# Minibinder for a Eubacterium sensory transduction regulator

The target was a sensory transduction regulator from Eubacterium.

Target sequence: MSILAEALSLQLDKKEIKHSVHGDDKEGVIMMQQLPETKITTTVLFLTEDKTNSVSVRFYNFYKVEEQDKTGNLFFLLNKMNQRYRWGKIVLDGDDIMISMDAIVTPFNIADICVQLTIYGAQIADETYTALEKLKYRL

Starting binder: RTVLEYPNADIDELVDEGMRRIFEEYPTEEIRNMSREEKLVLAVKVFIAIQEYGPEGKTLDEIIDIVLARL

In silico complex, binder last:
Amino acid sequence: MSILAEALSLQLDKKEIKHSVHGDDKEGVIMMQQLPETKITTTVLFLTEDKTNSVSVRFYNFYKVEEQDKTGNLFFLLNKMNQRYRWGKIVLDGDDIMISMDAIVTPFNIADICVQLTIYGAQIADETYTALEKLKYRL
Amino acid sequence: RTVLEYPNADIDELVDEGMRRIFEEYPTEEIRNMSREEKLVLAVKVFIAIQEYGPEGKTLDEIIDIVLARL
């Protein structure tokens, strides 16, 4: 079992945040997060790695891109948005837009870091959703 | 057996059972060769599908079929 994931899960329990723990070594923590502006419920994965003292925070399930929208304009927009954010990167993974952030952590600070990265990732997800909708509908 | 018919099941147990069935009943080259990270991302996809389709009365096998069709 991951020491980092255990430390995170205990703090999420103290905060009364519903989550689940998965992976062969219980290195993944999954929760749902409502985005503050768009109100979309996204799925957040905290992927821990004890050997490198690291966590990856990933936002899933907030935007699907239809095949006809996979255009040069889409990729140009994603590239421009990726220049805007210091803490996270926006990736097209198949049909899904995903946001990824990584940090070096300890069992002592992982919960505080993950909370902060979740706030940043939720902001990026809201702005990404809005920008992608604007592009799709030429607003 | 639908997701709603699992008495006292929580999301952890349903995801773990879904992952077990995928690896035992669908041993394709892609599934067999998944890294630990890829397996965890697959578990996220199973989690998402259970939340979306379980309330509609889908079985766990039907949910697995949906997840695998999207790989």

All structures and binding effects here are model predictions, and experiments might show otherwise.

## Helix 1 and the acidic loop

The first mutant had phenylalanine in place of Val15 and lysine in place of Arg36. Val15, on binder helix 1, had rested against target His22, and Arg36, on helix 3, had formed a salt bridge with Asp25 in an acidic target loop. The pair was predicted to diminish binding sharply, so the starting design remained the baseline. Both new residues kept those partners, but binder Asp12 and Asp16 lost their hydrogen bonds to target Ser20 and His22. The bulky ring may have nudged helix 1 out of position.

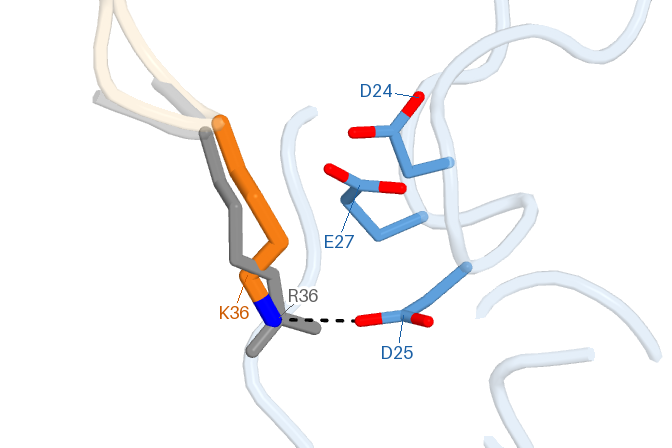
Position 36 near target Asp24, Asp25 and Glu27, with the old arginine in gray, the new lysine in orange and the target's residues in blue. The close-ups each come from a single predicted structure, whose polar contacts are dashed; the discussion ignores those that don't recur across predictions.

Lysine in place of Arg36 was next combined with arginine in place of Lys39, exchanging the residues that bridged to target Asp25 and Asp24, respectively. This mutant ranked higher and became the baseline. Both salt bridges survived, Lys36 also lay against target Asp24 and Glu27, and binder Val41 reached target Tyr60. The exchange perhaps fitted the acidic loop more closely, though neither change could be credited alone. It also made Phe15 the likelier cause of the earlier loss.

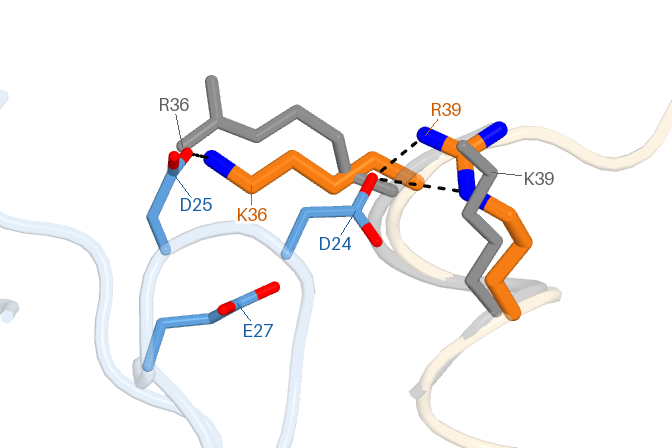
Lysine in place of Arg36 and arginine in place of Lys39, beside target Asp24, Asp25 and Glu27.

Another mutant carried glutamine in place of Arg39, the partner of target Asp24, and leucine in place of Val44, which sat on Ile30, Leu45 and Tyr60 of the target's strands. The predicted effect was strongly negative. Neutral Gln39 found no lasting partner. Leu44 added target Thr43 to its contacts, but binder Leu40 came away from target Leu45. Both the missing charge and the extra bulk could have contributed.

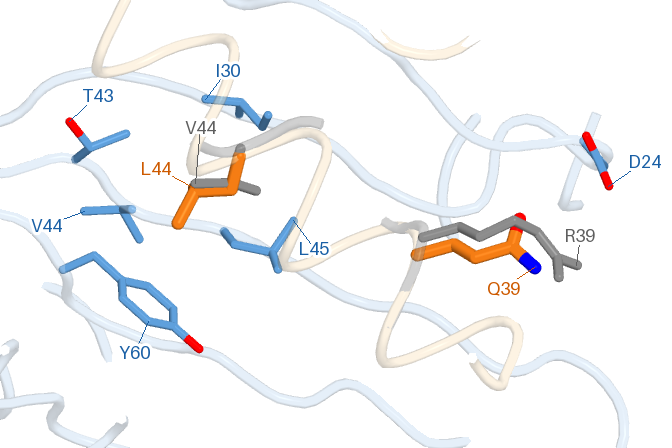
Leucine in place of Val44 and glutamine in place of Arg39, with target Asp24, Ile30, Thr43, Leu45 and Tyr60.

## The strand face and its margins

Aspartate in place of Glu37 came with tyrosine in place of Leu40. Glu37 had touched target Leu47 and paired with target Arg58, while Leu40 had nestled among target His22, Glu27, Gly28, Leu45 and Leu47. The mutant ranked far lower, and no reliable binding arrangement emerged. The shorter acid may have fallen short of Arg58, or the ring may have been too large for the site.

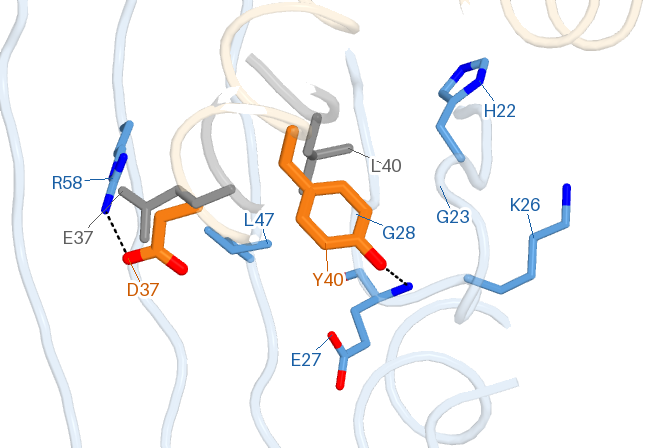
Tyrosine in place of Leu40 and aspartate in place of Glu37, near target His22, Glu27, Gly28, Leu47 and Arg58.

The next changes were lysine in place of Asp12, which lay against target Ser20 and His22, and isoleucine in place of Val44, over target Ile30, Leu45 and Tyr60. Together they were predicted to destabilize the complex considerably. Lys12 retained only His22, and binder Asp16 lost the salt bridge it made to target Lys26 in the baseline. Ile44 kept the valine's partners, so the contacts did not reveal which change mattered more.

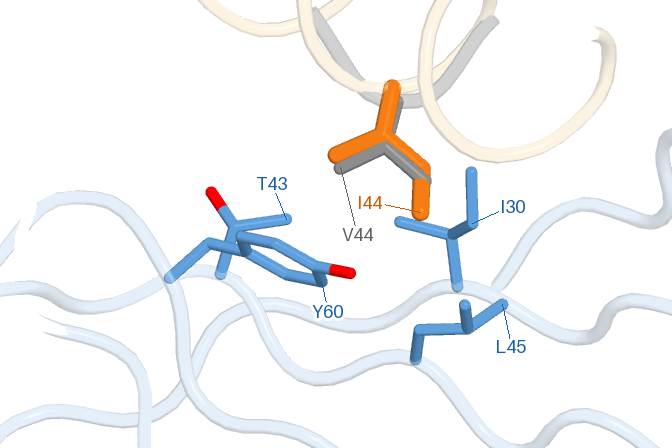
Isoleucine in place of Val44, among target Ile30, Thr43, Leu45 and Tyr60.

Asparagine in place of Asp12, beside target Ser20 and His22, was paired with arginine in place of Lys36, which touched target Asp24, Asp25 and Glu27. This combination was expected to hurt. Asn12 kept its neighbours and hydrogen-bonded to Ser20, but Arg36 held only the bridge to Asp25, and binder Val41 left target Tyr60. This hinted that lysine suited position 36 better, although the asparagine could also have been responsible.

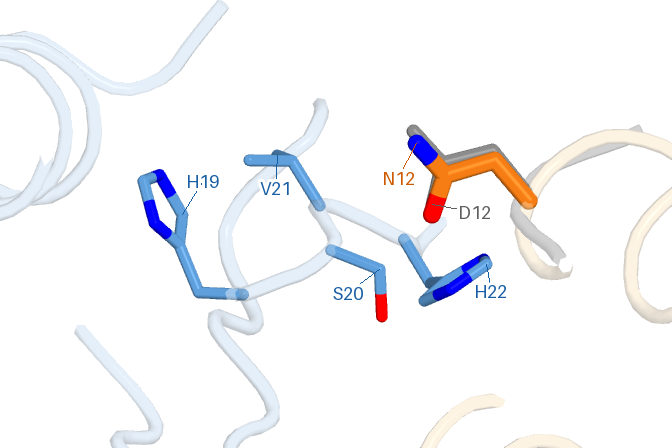
Asparagine in place of Asp12, alongside target His19, Ser20, Val21 and His22.

Glutamine in place of Asp16 removed the charge that paired with target Lys26, and phenylalanine in place of Leu40 put a ring into the site by target Gly28, Leu45 and Leu47. Binding was predicted to diminish greatly, and the binder could not be placed with confidence. Crowding at position 40 was again plausible, as was a cost from neutralizing Asp16.

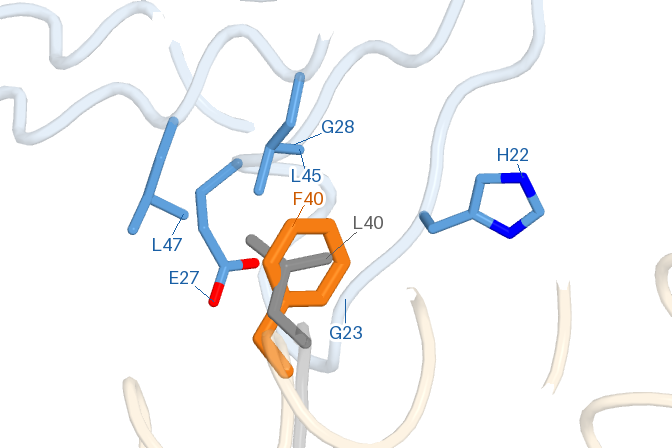
Phenylalanine in place of Leu40, surrounded by target His22, Glu27, Gly28, Leu45 and Leu47.

A further mutant had glutamate in place of Lys36, at the target's acidic loop, and tyrosine in place of Leu40, over the adjoining strands. It ranked far below the baseline, with no trustworthy model of the complex. Glutamate would probably be repelled by target Asp24, Asp25 and Glu27, adding to any crowding from the tyrosine.

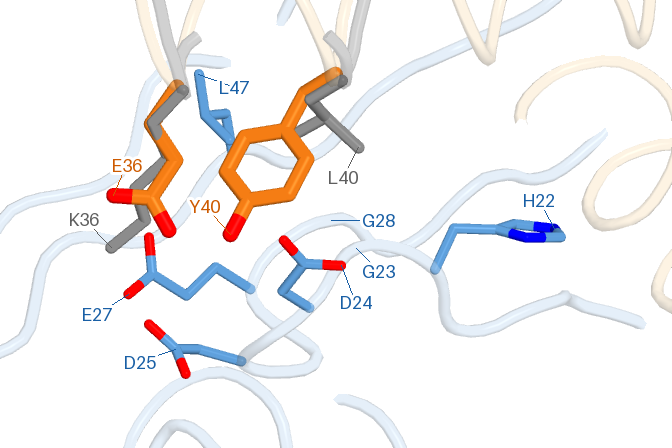
Tyrosine in place of Leu40 and glutamate in place of Lys36, near target Asp24, Asp25, Glu27, Gly28 and Leu47.

Isoleucine in place of Val44 was then combined with tyrosine in place of Phe47, whose ring covered target Ile30, Met32 and Thr43 next to the valine's patch. The changes were expected to hurt badly. Ile44 kept the valine's contacts, while Tyr47 touched only Ile30. Binder Leu40 lost target Leu45, and binder Asp16 lost target Lys26. The hydroxyl may have been awkward on this largely nonpolar surface, but its effect could not be separated from that of the isoleucine.

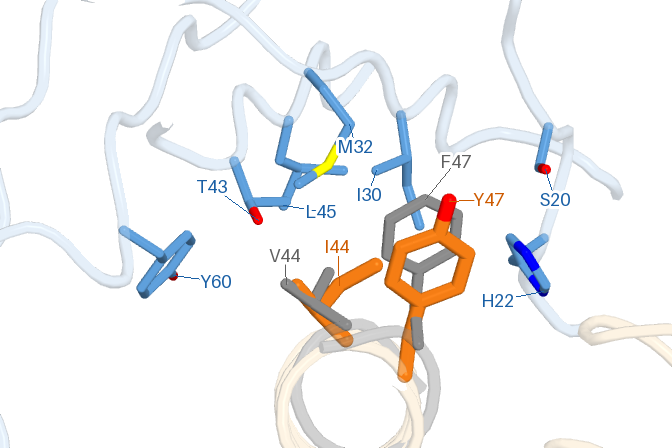
Isoleucine in place of Val44 and tyrosine in place of Phe47, facing target Ile30, Met32, Thr43, Leu45 and Tyr60.

Isoleucine in place of Val44 was also tested alone, adding one carbon against target Ile30, Leu45 and Tyr60. That was enough for a large predicted loss of binding. Ile44 no longer touched Tyr60, and the Leu40 and Asp16 contacts with target Leu45 and Lys26 disappeared again. New salt bridges from binder Lys45 and Glu52 to target Asp93 and Lys64 did not compensate. The site apparently had little spare room, and this change alone could have accounted for both earlier Ile44 results.

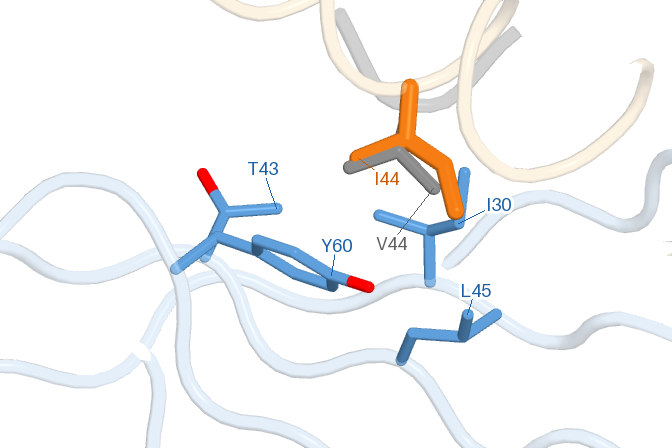
The lone change of isoleucine in place of Val44, with target Ile30, Thr43, Leu45 and Tyr60.

## Around Ser20 and His22

Tyrosine in place of Asp12, by target Ser20 and His22, accompanied methionine in place of Val44, on target Ile30, Leu45 and Tyr60. The complex was predicted to be much less stable. Tyr12 left His22 and lay along target Lys18, His19 and Ser20, while Met44 traded target Leu45 for Thr43. The bridge from binder Asp16 to target Lys26 was lost too. The methionine result was consistent with limited room at position 44, though the tyrosine may have shared the blame.

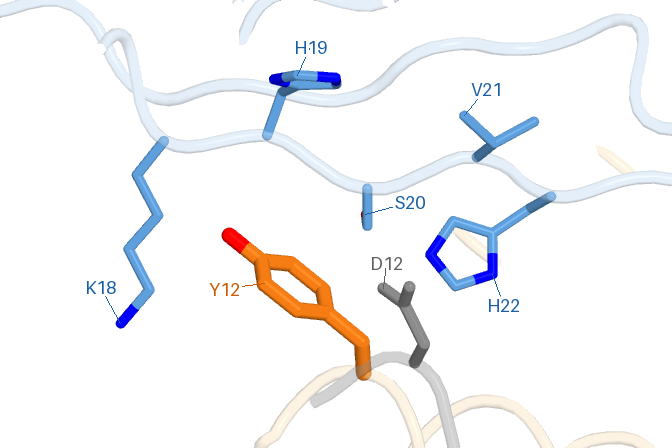
Tyrosine in place of Asp12, next to target Lys18, His19, Ser20 and His22.

Serine in place of Asp12 was a single change at the same spot, against target Ser20 and His22. It was predicted to boost binding and was carried into the baseline. Ser12 only grazed target Ser20, Val21 and His22, and binder Val41 lost target Tyr60, so added contact did not explain the gain. A small, neutral side chain may simply have been easier to accommodate here.

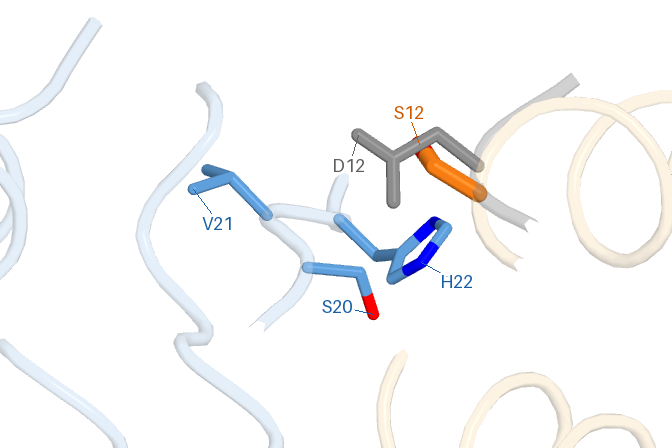
Serine in place of Asp12, opposite target Ser20, Val21 and His22.

## Helix 3 and the binder's loops

The following mutant had glutamine in place of Leu40, which sat by target Leu45 and Leu47, and isoleucine in place of Phe47, which spanned target Ile30, Met32 and Thr43. The predicted effect was severely negative, and the binding mode was left uncertain. A polar amide at one hydrophobic anchor and a smaller side chain at another probably removed too much nonpolar packing.

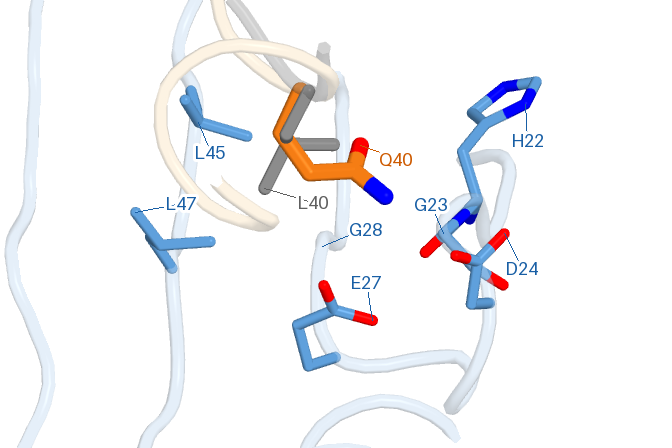
Glutamine in place of Leu40, amid target His22, Glu27, Gly28, Leu45 and Leu47.

Leucine in place of Ala43, which just brushed target His22, was tried with lysine in place of Ile48, which leaned on target Thr43 and Asn61. The pair ranked much lower. Leu43 pressed against His22, but Lys48 kept only Asn61. Binder Phe47 also lost target Thr43, and binder Leu40 lost target Leu45. The added bulk may have lifted the helix, or the lysine may have been a poor substitute for a branched hydrophobic group.

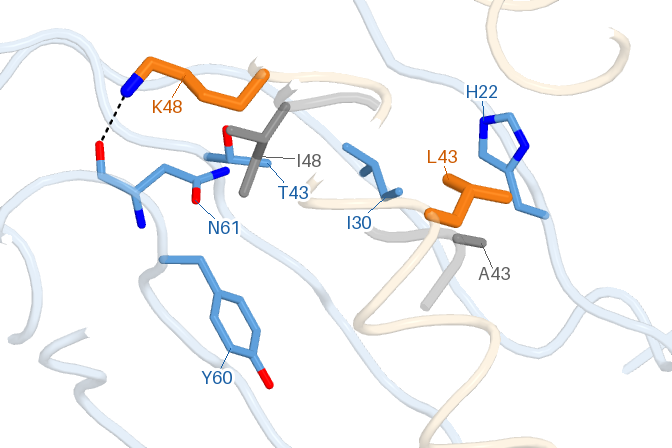
Lysine in place of Ile48 and leucine in place of Ala43, with target His22, Ile30, Thr43, Tyr60 and Asn61.

Alanine in place of Leu4 and arginine in place of Tyr26 altered two binder loop residues that had no persistent contact with the target. Predicted binding was essentially unchanged, and the baseline was kept. Neither new residue engaged the target, which probably explained the indifference.

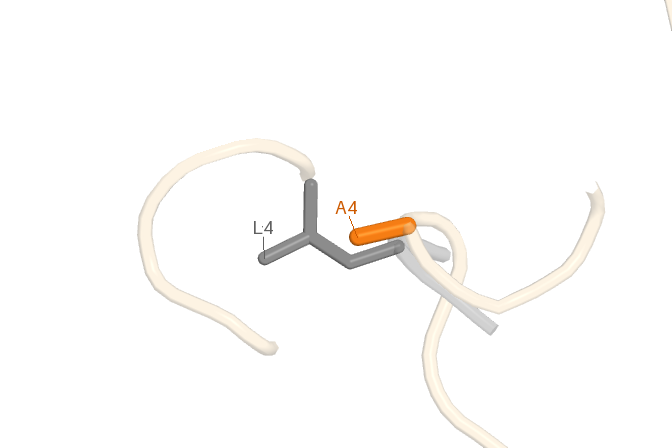
Alanine in place of Leu4, with no target residue near enough to be drawn.

## Packing along the strands

Lysine in place of Arg39 restored the original partner of target Asp24, and valine in place of Leu40 shortened the side chain touching target His22, Glu27, Gly28, Leu45 and Leu47. This mutant was predicted to stabilize the complex and became the baseline. Lys39 kept the salt bridge. Val40 gave up His22 and Gly28 but held the rest, and binder Ala43 settled onto His22. A smaller hydrophobic residue may have let the helix sit closer, which would fit the poor results with rings at position 40, although the valine was never tested alone.

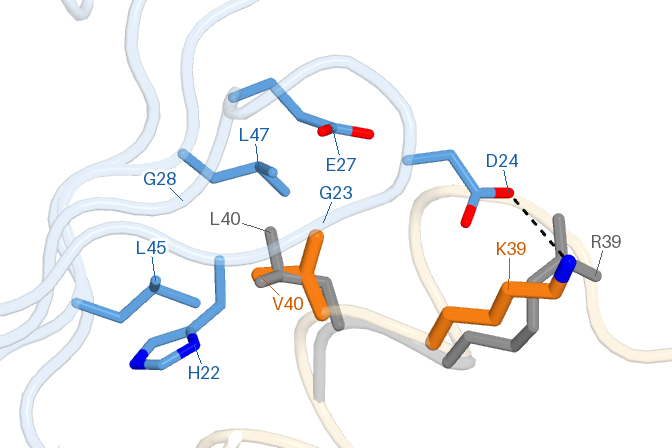
Valine in place of Leu40 and lysine in place of Arg39, near target His22, Asp24, Glu27, Leu45 and Leu47.

Alanine in place of both Val44 and Phe47 trimmed the side chains covering target Ile30, Met32, Thr43, Leu45 and Tyr60. A steep drop in binding was predicted. The binder shifted on the target, Ala44 reached only Ile30, and Ala47 made no steady contact. Most of this hydrophobic patch was presumably left unfilled.

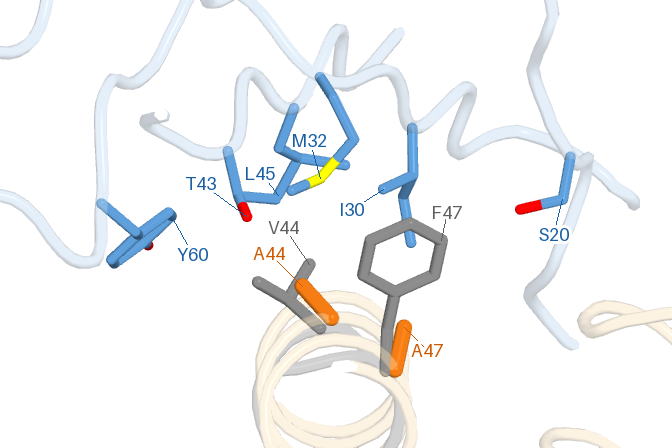
Alanine in place of Val44 and of Phe47, over target Ile30, Met32, Thr43, Leu45 and Tyr60.

Tyrosine in place of Ala43, now resting on target His22, came with threonine in place of Ile48, against target Thr43 and Asn61. These changes were expected to hurt substantially. Tyr43 gained a hydrogen bond to His22 and contact with target Ile30, while Thr48 lost Thr43. As in the Leu43 and Lys48 mutant, a larger residue at 43 coincided with a more polar one at 48, so either could have been the cause.

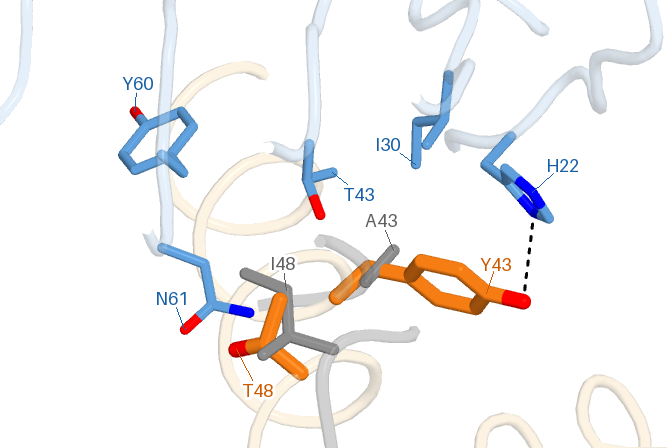
Threonine in place of Ile48 and tyrosine in place of Ala43, beside target His22, Ile30, Thr43, Tyr60 and Asn61.

Leucine in place of Phe47 removed the ring from target Ile30, Met32 and Thr43, with no other change. The mutant ranked lower. The leucine touched only Ile30, suggesting that the patch needed a broad, flat, nonpolar side chain to span it.

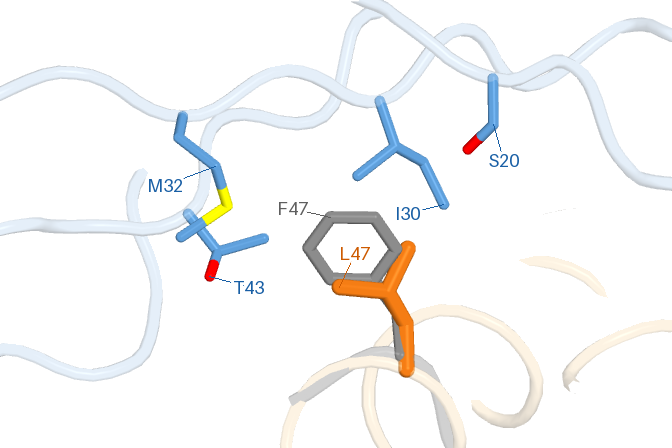
Leucine in place of Phe47, facing target Ser20, Ile30, Met32 and Thr43.

## The interface as a whole

The best design carried serine in place of Asp12, lysine in place of Arg36 and valine in place of Leu40, with position 39 back at lysine. It ranked far higher than the starting binder, and its interface was predicted with confidence.

Final binder: RTVLEYPNADISELVDEGMRRIFEEYPTEEIRNMSKEEKVVLAVKVFIAIQEYGPEGKTLDEIIDIVLARL

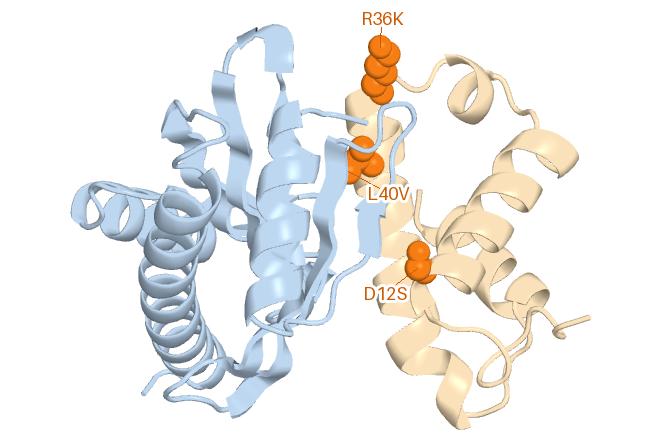
The final complex, with the target in pale blue, the binder in pale orange and the side chains that differ from the start as orange spheres.

The predictions favored a closely fitted hydrophobic stripe on binder helix 3. Val40 lay on target Leu45 and Leu47, Val44 on target Ile30, Leu45 and Tyr60, and Phe47 across target Ile30, Met32 and Thr43. Single changes supported valine over isoleucine at 44 and phenylalanine over leucine at 47. Paired changes pointed less firmly to a small hydrophobic residue at 40, alanine at 43 against target His22, and isoleucine at 48 against target Thr43 and Asn61.

Around that stripe, the predictions favored complementary charges, with binder Lys36 and Lys39 facing target Asp25 and Asp24, and binder Glu37 facing target Arg58. On helix 1, they favored a small, neutral serine at 12 and retained Val15 and Asp16 against target His22.

The clearest things to avoid were extra bulk at 44 and loss of the ring at 47. Rings at 15 or 40, larger residues at 43, polar residues within the stripe and loss of positive charge at 36 or 39 also appeared only in lower-ranked mutants, though always alongside another change.